# Reading an antibody interface on glycine cleavage system H protein

The target is a bacterial glycine cleavage system H protein. Its site spans strands, loops and a helix, mixing acidic and hydrophobic side chains with an exposed lysine.

Target sequence: MSEVPQNRNYLSSHEWAMPEDDHIVVGITEFAASELGELVYIELPEIGSEVHFDQQFGEIESVKAVSALNSPINGTVVEINSALVESQEAISETPYDDGWMMKIKPAEDSGMDNLLSPQDYESQLSE

Starting antibody Fv: VH: QVQLVQSGAEVKKPGASVKVSCKAFGYTFTKNDIHWVRQAPGQGLEWVGWIQPSRGKTNYAQKFQGRVTMTRDTSISTAYMELSRLRSDDTAVYYCARAEIFGIRLGIWGQGTMVTVSS VL: DIQMTQSPSSVSASVGDRVTIACRASESIGNDLNWYQQRPGKAPQLLIYAASNLQSGVPSRFSGSGSGTDFTLTINSLQPEDFATYYCQQILQTPLTFGGGTKLEIK

All structures and binding effects here are computed, not measured. Numbering is sequential along each chain. Binder residues are marked VH or VL, and unmarked residues belong to the target.

## VH CDR-H3 and its neighbours

Q: VH F102 nestles among H14, A32, L36, I60, S67 and L69, while VH I104 rests on K64. What do VH F102I and VH I104Q do together?

A: They are expected to reduce affinity sharply, and no reliable pose emerges. Isoleucine may underfill the ring's pocket, though either edit could be responsible. The start remains the current lead.

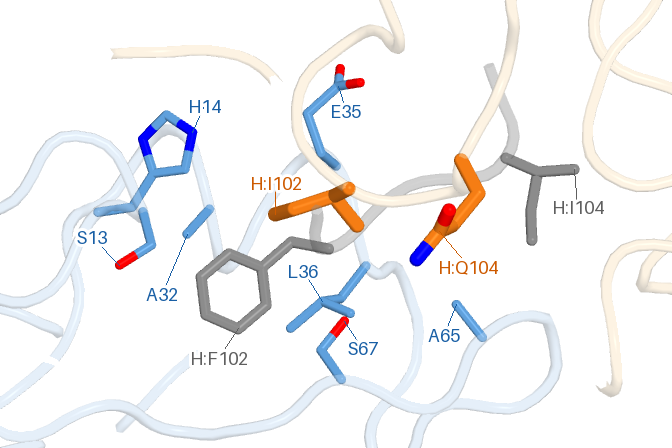
VH F102I and VH I104Q near H14, L36 and A65, with old side chains gray, new ones orange and target residues blue. Throughout, dashed lines are the polar contacts of just the one model drawn; some don't hold up in repeat predictions, and the text doesn't count them.

Q: VH F102Y adds a hydroxyl to that ring, and VL Q93L replaces a glutamine grazing V63 and K64. How does this pair fare?

A: It is predicted to bind worse, with an uncertain placement. Burying a hydroxyl in a largely hydrophobic pocket is one plausible cost.

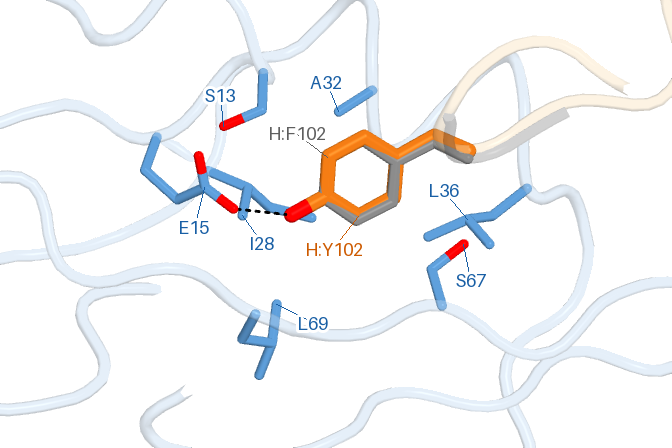
VH F102Y with I28, A32, L36 and L69.

Q: VH S54 hydrogen-bonds to Q56, and VH I104 lies against K64. What follows from enlarging both, with VH S54N and VH I104W?

A: Predicted binding is far worse, and the pose is unsettled. Tryptophan may crowd the K64 loop, or asparagine may fit poorly beside Q56.

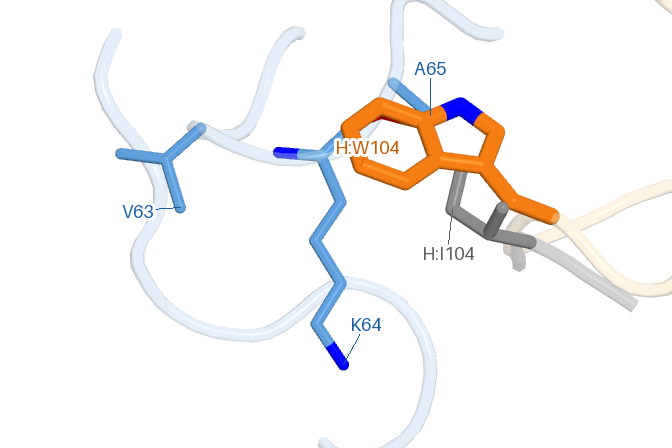
VH I104W beside V63, K64 and A65.

Q: VH S54I removes the hydroxyl that meets Q56, while VH I101T adds one where isoleucine touches S13. What is the net effect?

A: A large reduction in affinity is expected. No dependable geometry results, but each edit plausibly mismatches the polarity of its surroundings.

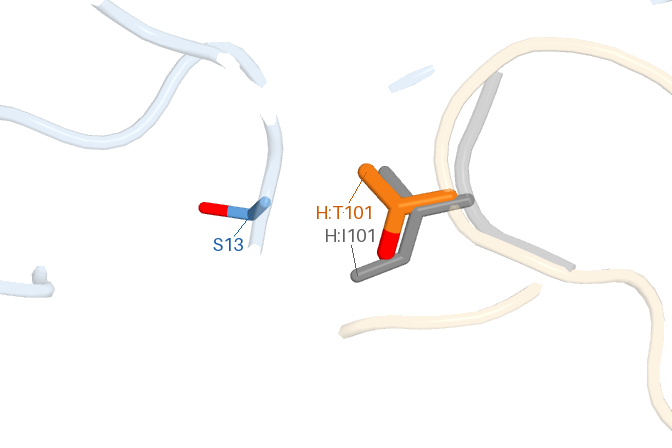
VH I101T beside S13.

Q: What about VH I101L alone, which only shifts a branch in the side chain touching S13?

A: It is predicted to bind worse and cannot be placed with confidence. Since size and hydrophobicity hardly change, shape probably matters: isoleucine branches at the beta carbon, next to the backbone, and leucine farther out.

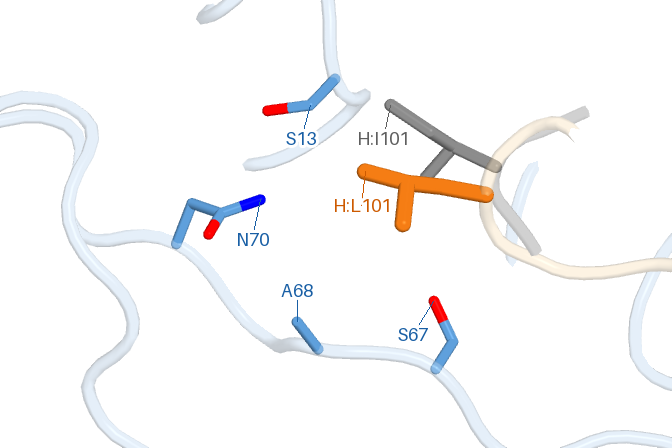
VH I101L with S13, S67, A68 and N70.

## Around the K64 loop and E35

Q: VL Q93 only brushes V63 and K64. What does VL Q93I do?

A: It is expected to enhance affinity and joins the current lead. The isoleucine settles against V63, probably giving that valine a better hydrophobic partner than an amide can.

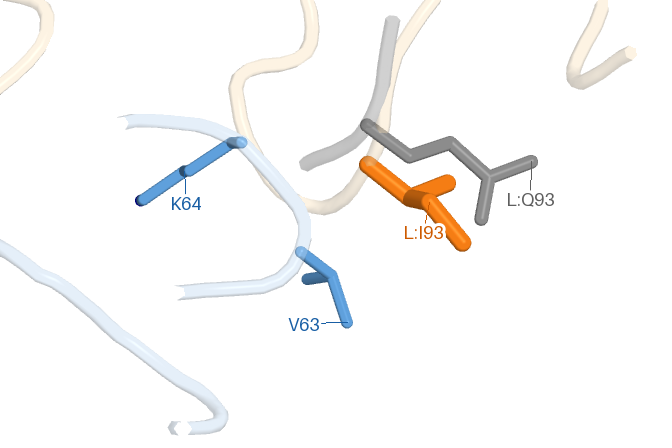
VL Q93I beside V63 and K64.

Q: VH I104 contacts K64, and VL S56 skims E127. How do VH I104Q and VL S56G compare with the current lead?

A: The variant is predicted to bind far worse, without a trustworthy pose. Both rounds containing VH I104Q fare badly, which casts suspicion on the long polar side chain without isolating it.

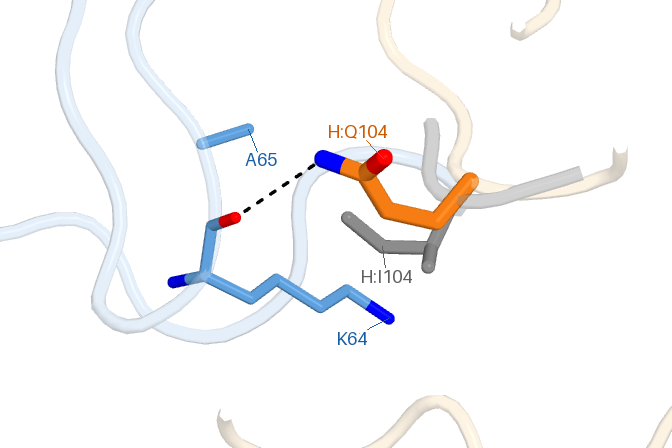
VH I104Q beside K64 and A65.

Q: VH K57 forms salt bridges with E59 and E61 and touches V66, while VH R105 pairs with E35. What happens with VH K57V and VH R105N?

A: The pair is expected to reduce affinity greatly, and the binding mode is unclear. Removing two positive charges opposite an acidic surface may explain it.

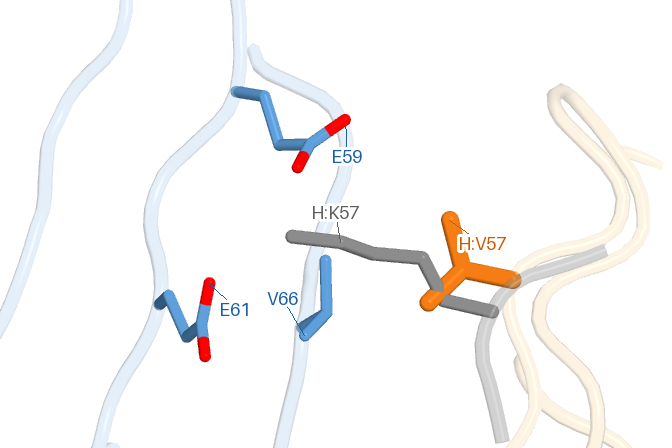
VH K57V with E59, E61 and V66.

Q: Suppose VH R105N comes with VH I104T instead, altering the residues that meet E35 and K64 respectively. What then?

A: This design is predicted to bind far better and becomes the current lead. VH T104 still lies against K64, and VH N105 hydrogen-bonds to E35. Threonine may suit because it keeps the beta branch that glutamine and tryptophan lack, in less space than isoleucine. Neither edit earns sole credit, but the E35 salt bridge looks dispensable, pointing to VH K57V as the previous round's likelier problem.

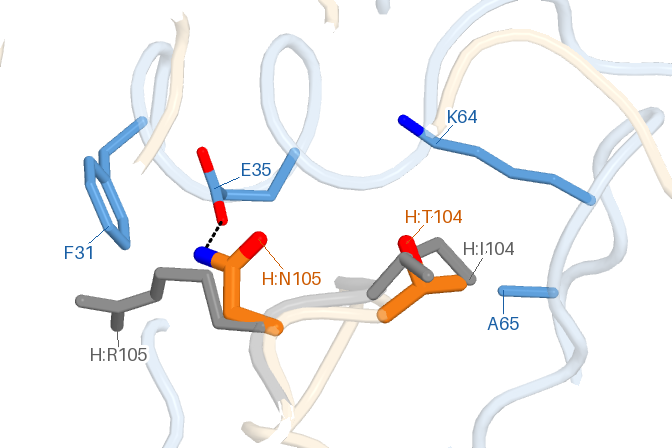
VH I104T and VH R105N with F31, E35, K64 and A65.

Q: The framework residue VL Y49 scarcely reaches L125, and VL I93 sits on V63. What comes of VL Y49R with VL I93L?

A: Predicted affinity is about the same, so the current lead stands. The arginine finds no lasting partner, and leucine keeps the V63 contact, suggesting that either aliphatic side chain serves.

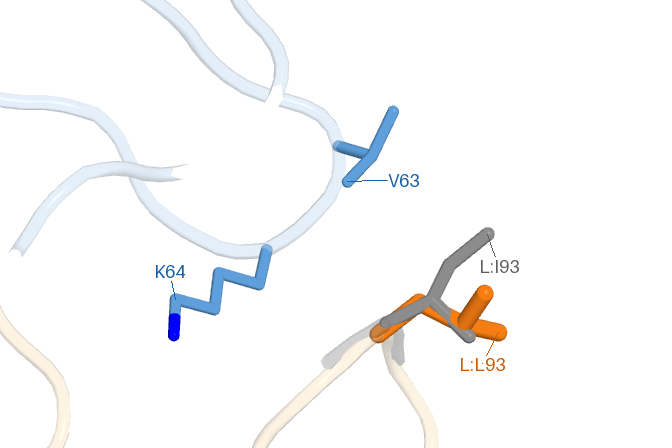
VL I93L beside V63 and K64.

## The E59 and V66 strands and their flanks

Q: In the current lead, VH Q52 hydrogen-bonds to E59 and touches V66. What does VH Q52Y change?

A: Affinity is expected to stay roughly level, and the edit is not kept. Tyrosine hydrogen-bonds to Q56 and E59 and covers V66 and S67. Other contacts form too, but VH K57 loses its E59 salt bridge, perhaps cancelling the gains.

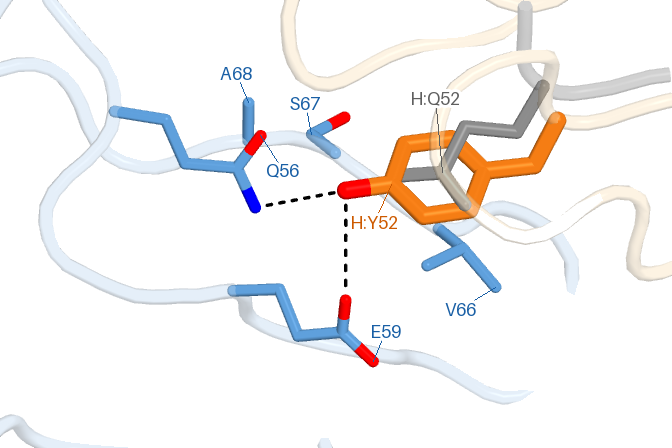
VH Q52Y with Q56, E59, V66 and S67.

Q: VH R55 forms salt bridges with E43 and E59. What if VH R55P accompanies VH Q52L, which replaces that same glutamine by E59 and V66?

A: The pair is predicted to bind worse. Leucine contacts V66 and S67, while proline hardly reaches E59. The lost salt bridges and hydrogen bond probably outweigh the added packing.

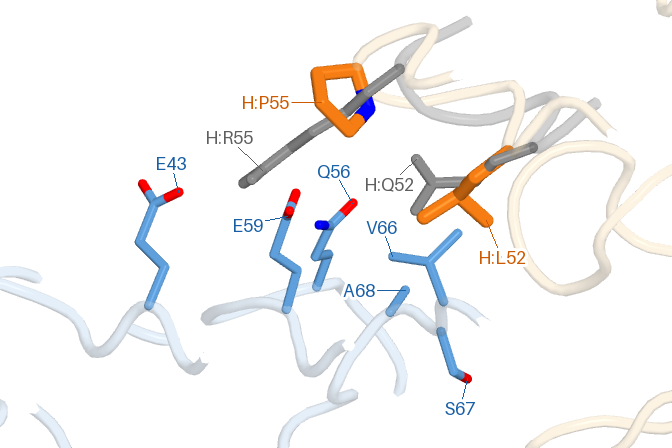
VH Q52L and VH R55P with E43, E59, V66 and S67.

Q: VH D33 grazes V66, and VL D32 forms a salt bridge with K64. What do VH D33S and VL D32E bring?

A: They are expected to enhance affinity, and both enter the current lead. Their own contacts are unchanged. VH W50 now also leans on K64, while hydrogen bonds from VH Q52 to E59 and VH F102 to S67 disappear. Glutamate may reach the lysine more comfortably, or serine may relieve repulsion near an acidic target; the contacts do not settle it.

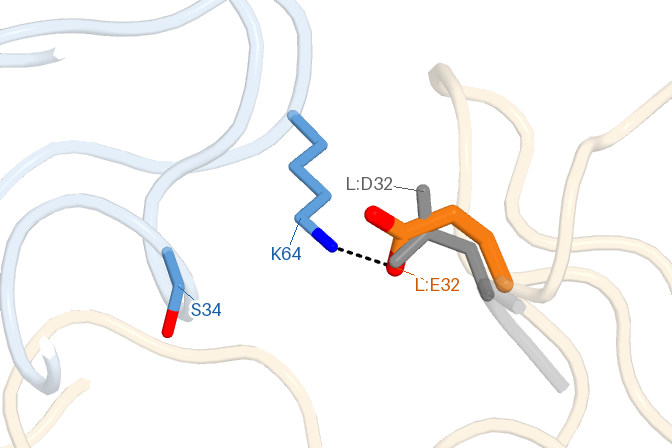
VL D32E with S34 and K64.

Q: VH Q52 now rests only on V66, and VH G103 lightly touches E35 and A65. How do VH Q52I and VH G103R perform?

A: Binding is predicted to be far worse. Yet isoleucine meets E59, V66 and S67, and arginine forms a salt bridge with E35. VH W50 loses its packing against K64 and A65, so replacing glycine may distort the fit, although isoleucine could share the blame.

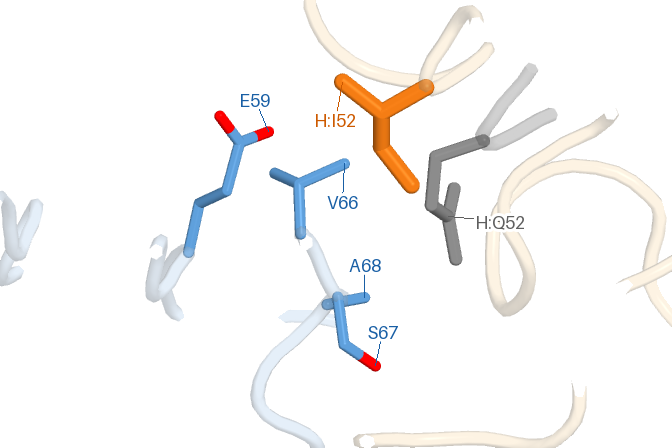
VH Q52I with E59, V66 and S67.

Q: VH K57 pairs with E59 and E61, while VH I101 contacts S13 and H14. What results from VH K57Q and VH I101V?

A: Expected affinity is essentially unchanged, and neither edit is kept. Glutamine hydrogen-bonds to E59, and the valine's backbone to S67. A long polar residue may thus substitute for lysine, while valine preserves the beta branch that leucine lacks.

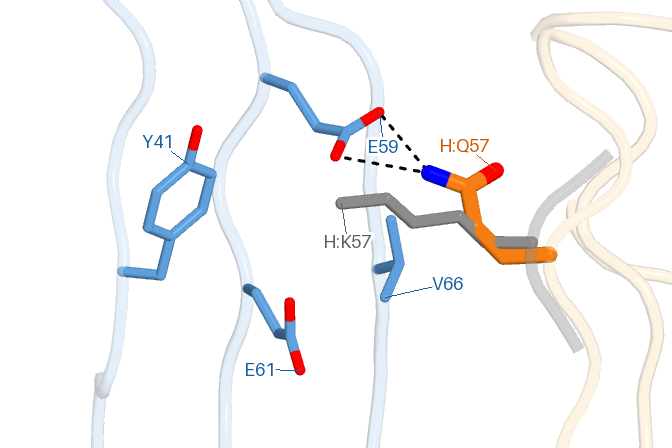
VH K57Q with Y41, E59, E61 and V66.

## The whole interface

The best design carries VH D33S, VH I104T, VH R105N, VL D32E and VL Q93I. It has a confidently modelled interface and is predicted to bind far better than the start.

Its sequence: VH: QVQLVQSGAEVKKPGASVKVSCKAFGYTFTKNSIHWVRQAPGQGLEWVGWIQPSRGKTNYAQKFQGRVTMTRDTSISTAYMELSRLRSDDTAVYYCARAEIFGTNLGIWGQGTMVTVSS VL: DIQMTQSPSSVSASVGDRVTIACRASESIGNELNWYQQRPGKAPQLLIYAASNLQSGVPSRFSGSGSGTDFTLTINSLQPEDFATYYCQQILITPLTFGGGTKLEIK

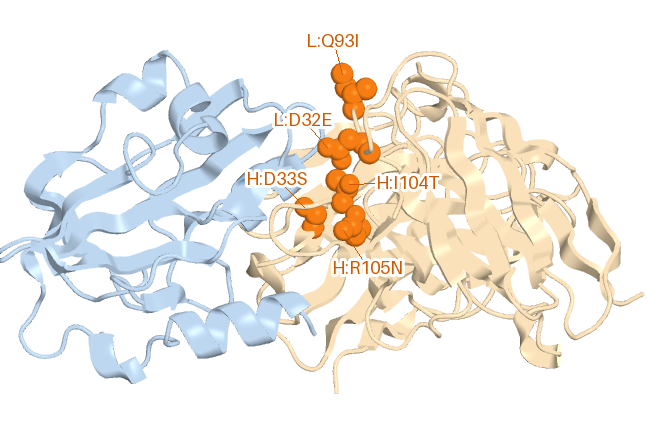
The final complex, with the target pale blue, the binder pale orange and side chains that differ from the start as orange spheres.

The predictions favor phenylalanine at VH 102 in the pocket around L36, with beta-branched isoleucine or valine at VH 101. Around K64, they favor VH W50, compact VH T104 and acidic VL E32, the last tested only alongside VH S33. V63 prefers an aliphatic partner at VL 93.

The acidic patches call for polar partners, though not always charged ones: arginine at VH 55, lysine or glutamine at VH 57, and asparagine at VH 105. The predictions disfavor leucine at VH 101. On the less direct evidence of paired edits, they also argue against replacing VH S54, VH F102 or VH G103, putting long or bulky residues at VH 104, or making VH 55 or VH 57 nonpolar.